The target is 50S ribosomal protein L10 from Bacilli, a component of the stalk of the large ribosomal subunit. Its sequence, which may cover only one domain, is: MSKAIERKQELVNQIAEEIKASSSVLIADYRGLNVAEVTELRNNMRNEGLTFKVYKNSLVRRAMEQAGIEGLDEVLTGPNAFAFSADDAVAPARVLNDFAKTTRKLRTKSWCYRRKSSRSS

The starting design was a 63-residue helical minibinder: PGDWLFEFIKALTRVPSPRAERRLIRLAAKLQNAMMAGDRRETRRADREFMAFVREIEAIHNQ

Computed backbone of the complex, before any changes:
Amino acid sequence: MSKAIERKQELVNQIAEEIKASSSVLIADYRGLNVAEVTELRNNMRNEGLTFKVYKNSLVRRAMEQAGIEGLDEVLTGPNAFAFSADDAVAPARVLNDFAKTTRKLRTKSWCYRRKSSRSS
Amino acid sequence: PGDWLFEFIKALTRVPSPRAERRLIRLAAKLQNAMMAGDRRETRRADREFMAFVREIEAIHNQ
Repeated sequence: MSKAIERKQELVNQIAEEIKASSSVLIADYRGLNVAEVTELRNNMRNEGLTFKVYKNSLVRRAMEQAGIEGLDEVLTGPNAFAFSADDAVAPARVLNDFAKTTRKLRTKSWCYRRKSSRSS
Repeated sequence: PGDWLFEFIKALTRVPSPRAERRLIRLAAKLQNAMMAGDRRETRRADREFMAFVREIEAIHNQ
């Protein structure tokens, strides 16, 4: 019981750190994609050095709050996948646009362009 | 029969090897085909096999 709560909080913390480390985060509705299409998209993201993941919306909402990001309540509805880019802020959109040329079922809801956190070493 | 596509994408980004990836894809395709055929018994069977492997991948990833 308490272990499950601790695991969810750990996941929220990991998502929040992932968001903070990203120059951009793109949100896409994957409903309607088949197995082959999803596999191709994952491979395209990986080839571009992007992180492609799914998270429950409630956990992402909590992570966004921890990261100081608001105003995404409407976007965080329905089944979402998330593409994180550490360095190239436009890469997620480029990959999805190229993919959408052959797969019209993918719907990009929004993306969150975020300045990368400044951190002294 | 939950959100199998969510579970597929999650597991797909966590596979530990090309062999595990191929098996995950085969199990997901089997489930998808059973659902499209409307075969309720086969869908339940395929879902159980798929979710068992998804959980195995998750357990390895979390260790």

The site on L10 combines a helix bearing V35, V38, T39 and R42 with strand residues F52 and K53 and loop residues including Y30, N34, V54, Y55 and K56. The binder lay against it mainly through helix 1, with help from helix 2. All structures and binding effects here were predicted by evaluating computer-built interfaces, and none was measured.

Round 1 tried K10→Q/A11→G/T13→P/R14→P in helix 1 of the starting design, the first parent. K10 had grazed target V54 and T13 had grazed target R42 and F52, while the other two made no lasting contact. The result was a large predicted loss, with no reliable placement of the binder. Proline lacks the backbone NH a helix needs and glycine favors disorder, so the helix probably suffered.

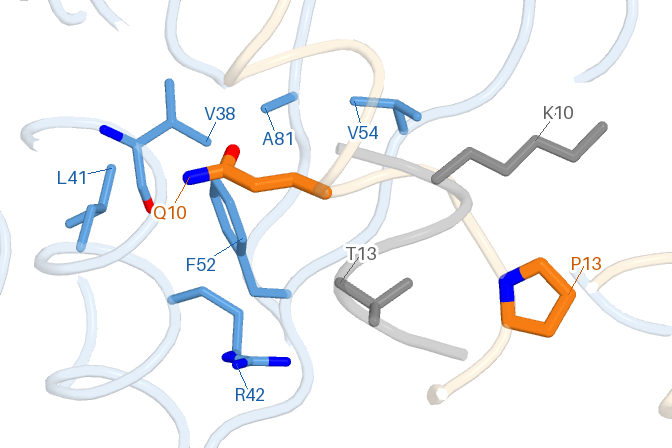
T13→P and K10→Q overlaid on the parent's pose near target R42, F52 and V54, with old side chains gray, new ones orange and target residues blue. Only one of the repeated predictions is pictured each time, with dashes for its possible hydrogen bonds; the text follows the consensus of the predictions, so the two can differ.

Round 2 made F6→L/F8→Y/K10→S/A28→K. F6 had rested on target V54, Y55 and K56, F8 on target V35 and V38, and A28 on target V35, with K10 at the margin. This too gave a large predicted loss and an uncertain pose. Shrinking one ring while putting polar groups beside the target's valines may have spoiled the nonpolar fit.

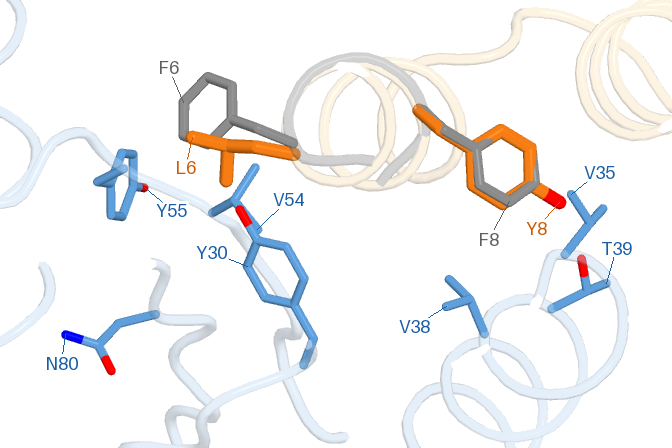
F6→L and F8→Y overlaid on the parent's pose, with target V35, V38, V54 and Y55.

In round 3, F6→V/L12→I changed the ring on target residues 54 to 56 and a leucine that lay against target T39 and R42, its backbone hydrogen-bonded to the arginine. The predicted loss was large, and the binder found no convincing position. Both replacements are hydrophobic, but they branch at the β-carbon, which alters their shape and suits a helix less well.

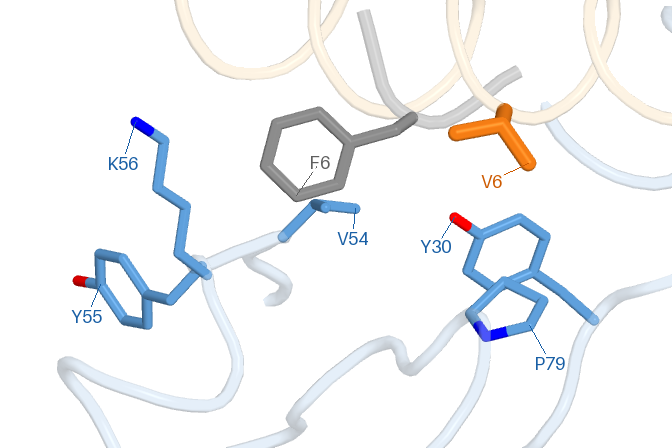
F6→V beside target Y30, V54, Y55 and K56.

Round 4 swapped two arginines with no stable target contact, R14→E/R41→A, in helices 1 and 3. This brought a predicted gain and became the parent. Neither new residue engaged the target, but binder F6 now also reached target Y30, and binder N62 met target R7. The effect looks indirect, perhaps from reducing positive charge opposite a site containing several basic residues.

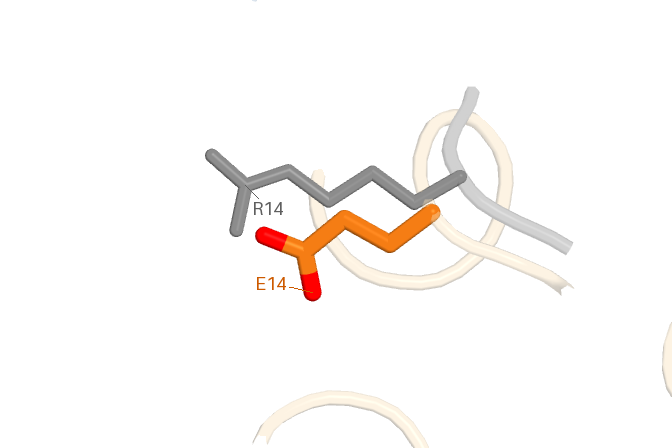
R14→E, with no target residue near enough to draw.

Round 5 tested D3→E/E21→I. D3, in the loop before helix 1, had leaned on and hydrogen-bonded to target Y30, and E21 in helix 2 had formed salt bridges with target R42 and R46. A large predicted loss followed, without a trustworthy pose. Isoleucine cannot pair with arginine, and the longer glutamate may have misplaced the carboxylate at Y30.

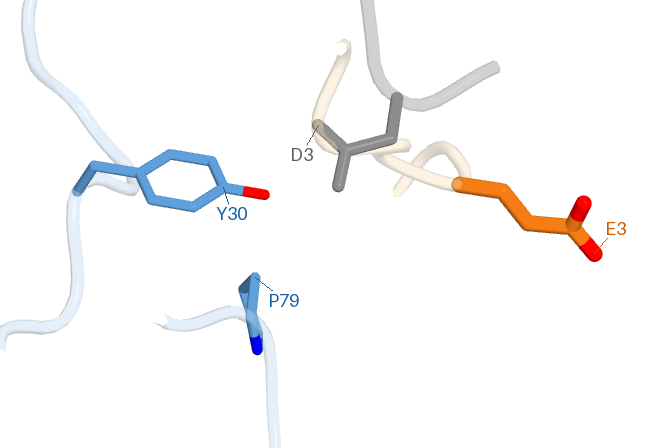
D3→E overlaid on the parent's pose near target Y30 and P79.

Round 6, L5→I/L12→Q, replaced the helix 1 leucines lying on target Y30 and V38 and on target R42, respectively. It was a predicted loss. Q12 kept its R42 contacts and added a hydrogen bond to target T39, but I5 no longer reached V38. The binder also lost its F6 contact with target Y30 and its E21 bridge to target R46. The extra hydrogen bond apparently did not make up for this.

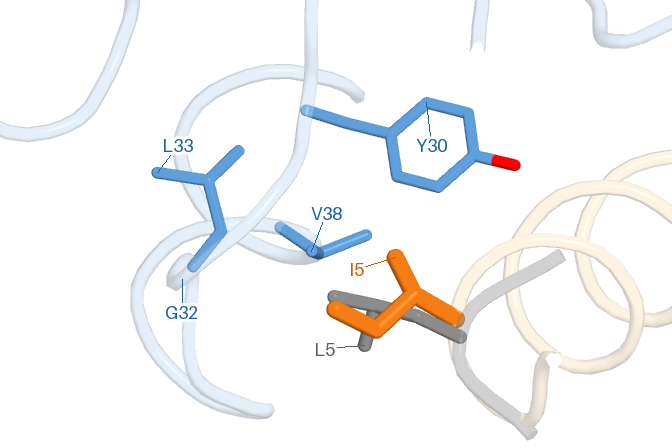
L5→I with target Y30, L33 and V38.

Round 7 paired E21→L/Q32→E in helix 2, altering the partner of the two target arginines and a glutamine that lay on target N34 and V35 and hydrogen-bonded to the V35 backbone. The pair produced a large predicted loss. E32 retained those contacts, but L21 only brushed R42, and both contacts gained in round 4 disappeared. Losing the salt bridges is a plausible cause, though the new charge at 32 could also have cost something.

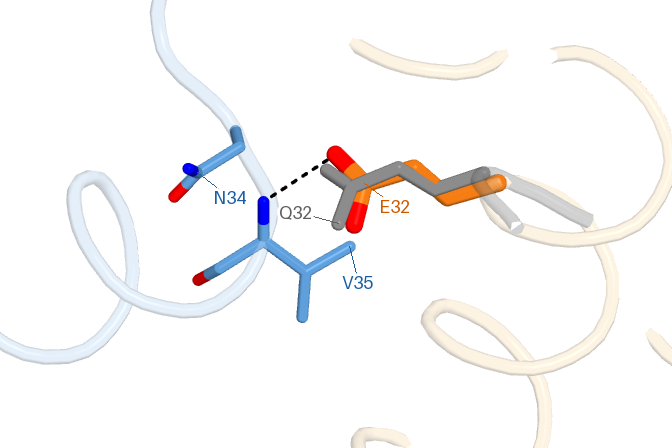
Q32→E against target N34 and V35.

Round 8 introduced L12→N/I25→R, where L12 had lain on target R42 and I25, in helix 2, had skimmed target V35 and T39. The outcome was a large predicted loss with no dependable pose. Asparagine offers little nonpolar surface to the stem of R42, and an added arginine nearby might be repelled.

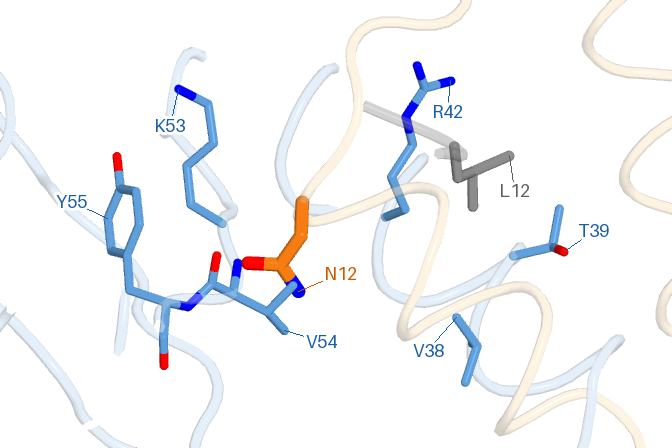
L12→N overlaid on the parent's pose near target V38, T39 and R42.

Round 9 combined F8→Y/L12→F/E21→L/A29→Y. F8 had covered target V35 and V38, L12 and E21 had engaged target R42, and A29 in helix 2 had just reached target V35. The predicted loss was again large. The binder moved elsewhere, setting Y8 on target C112, F12 on target T108, L21 on target N97 and Y29 against target D88, V90 and R94. Added bulk and a missing acid probably made the original site a poor match.

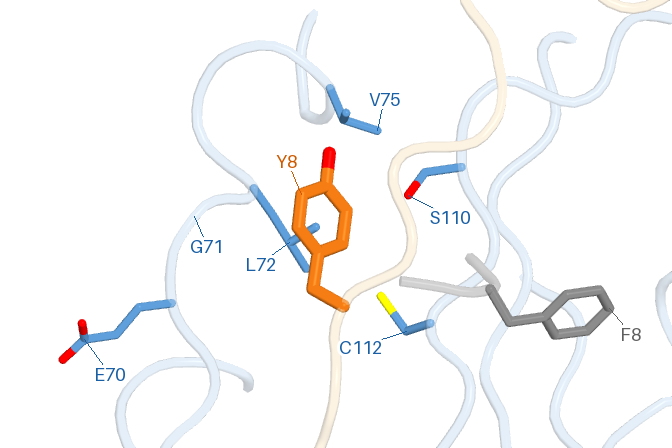
F8→Y, with the parent laid onto the variant's pose near target L72, V75 and C112.

Round 10 made T13→D/A29→L at two fringe positions, T13 lightly touching target R42, F52 and K53, and A29 lightly touching target V35. A predicted gain made this the new parent. D13 settled against target K53 and L29 against V35, although binder E21 lost its bridge to target R46. An acid suits that basic neighborhood, and leucine can cover a valine that alanine hardly reaches, so either may have helped.

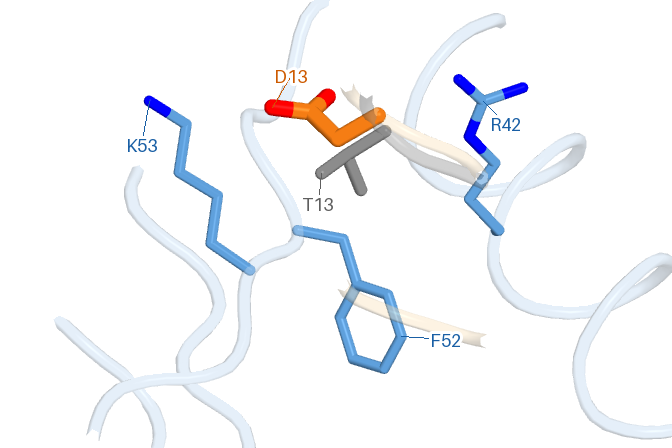
T13→D among target R42, F52 and K53.

In round 11 the swaps were D3→W/L5→H/F6→L/K10→V. The first three residues had all touched target Y30, F6 also lay on target residues 54 to 56, and K10 grazed target V54. They gave a large predicted loss and no well-defined complex, perhaps because the hydrogen bond and packing around Y30 were disturbed together.

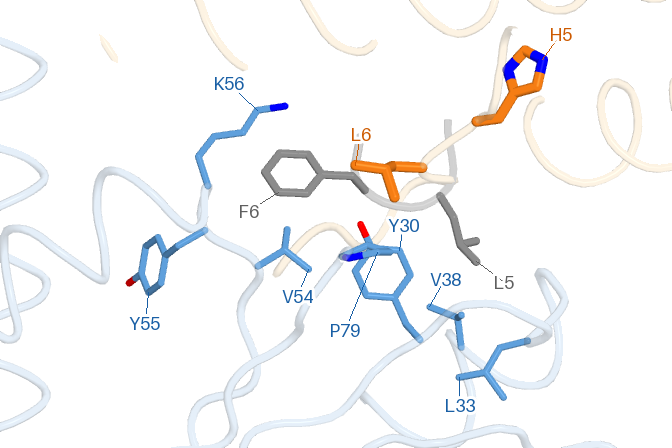
F6→L and L5→H overlaid on the parent's pose, with target Y30, V38, V54 and Y55.

Round 12 tried I9→M/E14→R/L29→A/F53→H. I9 had sat among target Y30, V38, F52 and V54, and L29 on target V35, while binder E14 and F53 were outside the interface. There was a large predicted loss. M9 kept all its partners except F52, and A29 scarcely met V35, though binder D13 gained a salt bridge to target R42. Undoing two earlier swaps may have mattered, as might placing histidine at a hydrophobic position in helix 3.

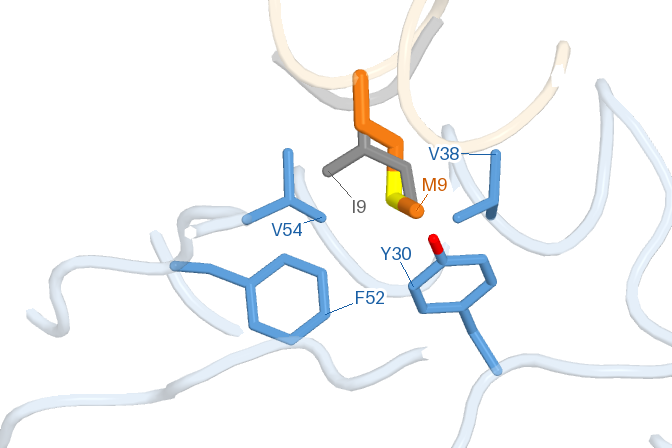
I9→M among target Y30, V38, F52 and V54.

Round 13 used L5→Y/F6→Y/L12→I/A28→R, changing two neighbors of target Y30, the leucine on target R42 and the alanine on target V35. The predicted loss was large and the pose unresolved. Three of these swaps put bigger, more polar groups into largely nonpolar contacts, which may have crowded them.

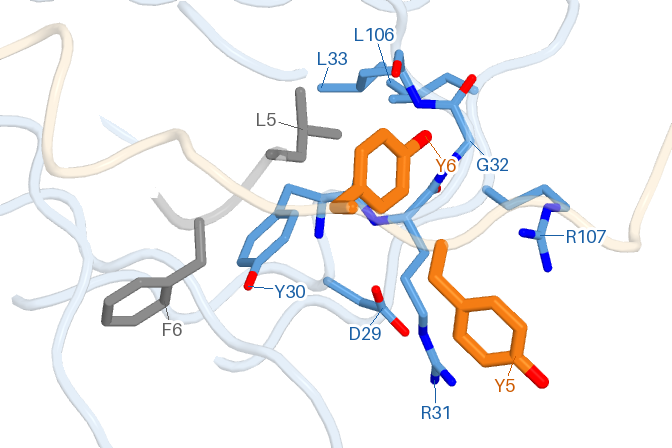
F6→Y and L5→Y overlaid on the parent's pose near target Y30, R31 and L33.

Round 14, D3→S/L12→I, revisited the hydrogen bond to target Y30 and the packing on target R42. It also ended in a large predicted loss. S3 let go of the target, and I12 still lay on R42 but without the backbone hydrogen bond. Binder D13 bridged to R42, yet that seemingly could not offset two missing hydrogen bonds.

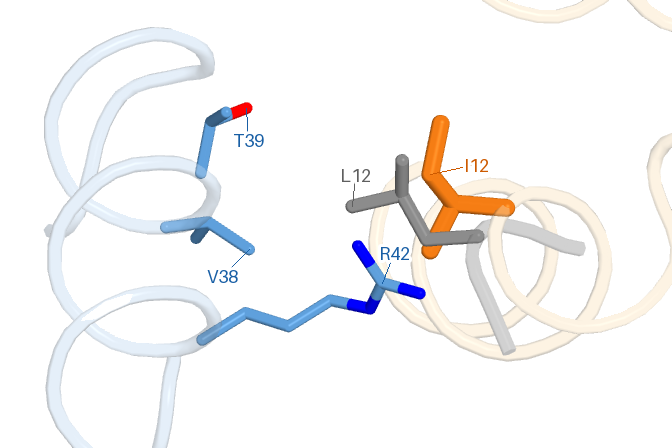
L12→I beside target V38, T39 and R42.

Round 15 made L5→M/I9→M/A20→T/V54→I. L5 had touched target Y30 and I9 target Y30, V38, F52 and V54, whereas binder A20 and V54, in helices 2 and 3, had no regular target contact. The set earned a predicted gain and was carried forward. M5 spread across target Y30, N34 and V38, M9 again gave up F52, and binder D13 replaced E21 as the partner of target R42. Methionine's flexible reach at position 5 is an attractive explanation, but no variant separated the four swaps.

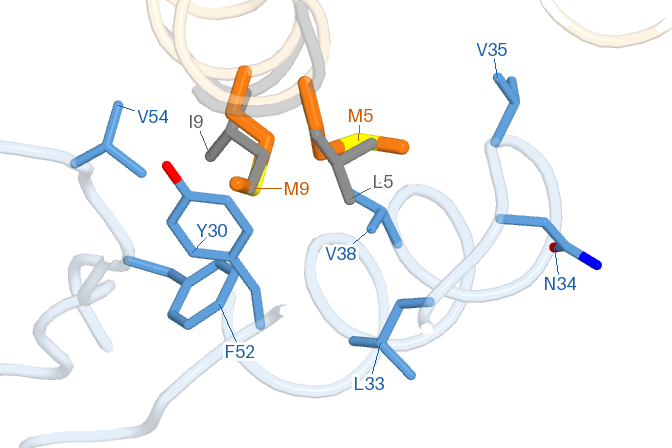
I9→M and L5→M with target Y30, N34, V38 and V54.

Round 16 tested M5→L/F6→V/L29→Y/Q32→S. M5 had spanned target Y30, N34 and V38, F6 had covered target residues 54 to 56, and L29 and Q32 had both met target V35. A large predicted loss resulted, with no credible pose. Three side chains became shorter, which probably thinned the contacts of both helices.

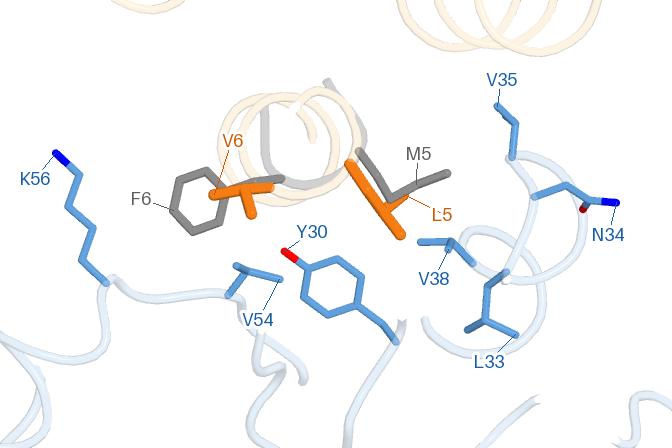
M5→L and F6→V with target Y30, V38, V54 and K56.

Round 17 applied M5→R/L29→A to the methionine over target Y30, N34 and V38 and the leucine on target V35. This was a large predicted loss. R5 lay on target Y30 and G32 and hydrogen-bonded to the target L33 backbone, but left V38, while A29 withdrew to the edge of V35. Both valines lost nonpolar cover, a likely cost.

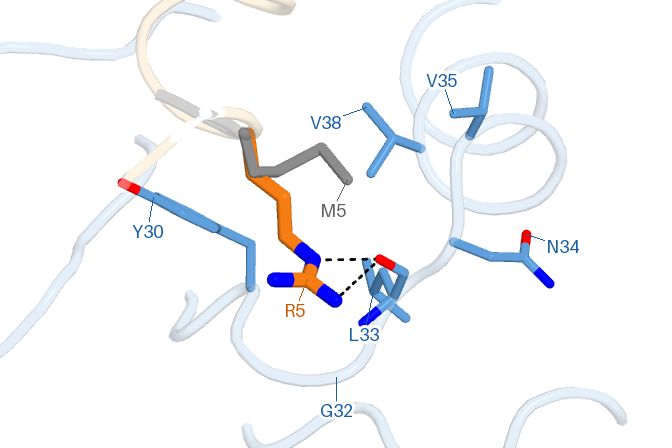
M5→R near target Y30, G32, L33 and V38.

Round 18 made F6→W/D13→W/L29→Y/Q32→Y, replacing the ring on target residues 54 to 56, the salt bridge to target R42 and two contacts with target V35. The aromatic set gave a large predicted loss. W6 traded target K56 for Y30, W13 lay on target T51 and K53, and Y29 covered target V35 and A36. Y32 lacked the backbone hydrogen bond and hardly touched V35. Binder M9 reached target F52 and binder E21 regained target R42, but the added packing apparently could not replace the polar contacts of D13 and Q32.

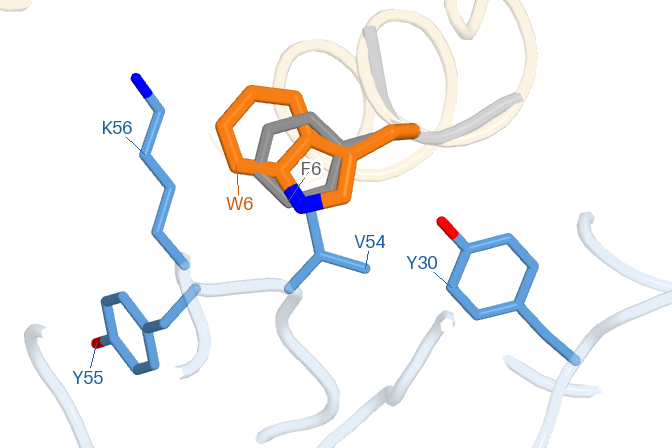
F6→W against target Y30, V54, Y55 and K56.

The best design was therefore the round 15 variant, a large predicted gain over the start with a confidently modelled interface. It carried L5→M/I9→M/T13→D/R14→E/A20→T/A29→L/R41→A/V54→I: PGDWMFEFMKALDEVPSPRTERRLIRLALKLQNAMMAGDRAETRRADREFMAFIREIEAIHNQ

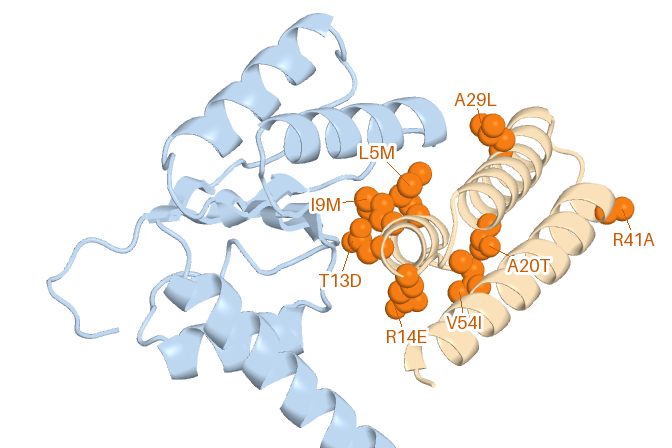
The final complex, with the target pale blue, the binder pale orange and the side chains changed from the start as orange spheres.

The predictions favor a binder that covers this target's nonpolar patch with well-fitted side chains. Methionines at 5 and 9 served target Y30 and V38, and W4, F8, A28 and L29 surrounded target V35. Phenylalanine at 6, on target V54, Y55 and K56, and leucine at 12, on target R42, look worth keeping, since every variant changing either was a predicted loss, though always with other swaps present.

Around that patch, the models favor D3 for target Y30, Q32 for the target V35 backbone, and an acid for target R42, supplied finally by D13, with E21 retained. They argue against proline or glycine within helix 1, β-branched replacements at 6 and 12, added positive charge, and wholesale aromatic enlargement. A new hydrogen bond or salt bridge did not yield a predicted gain when it came at the expense of nonpolar cover on target V35 or V38.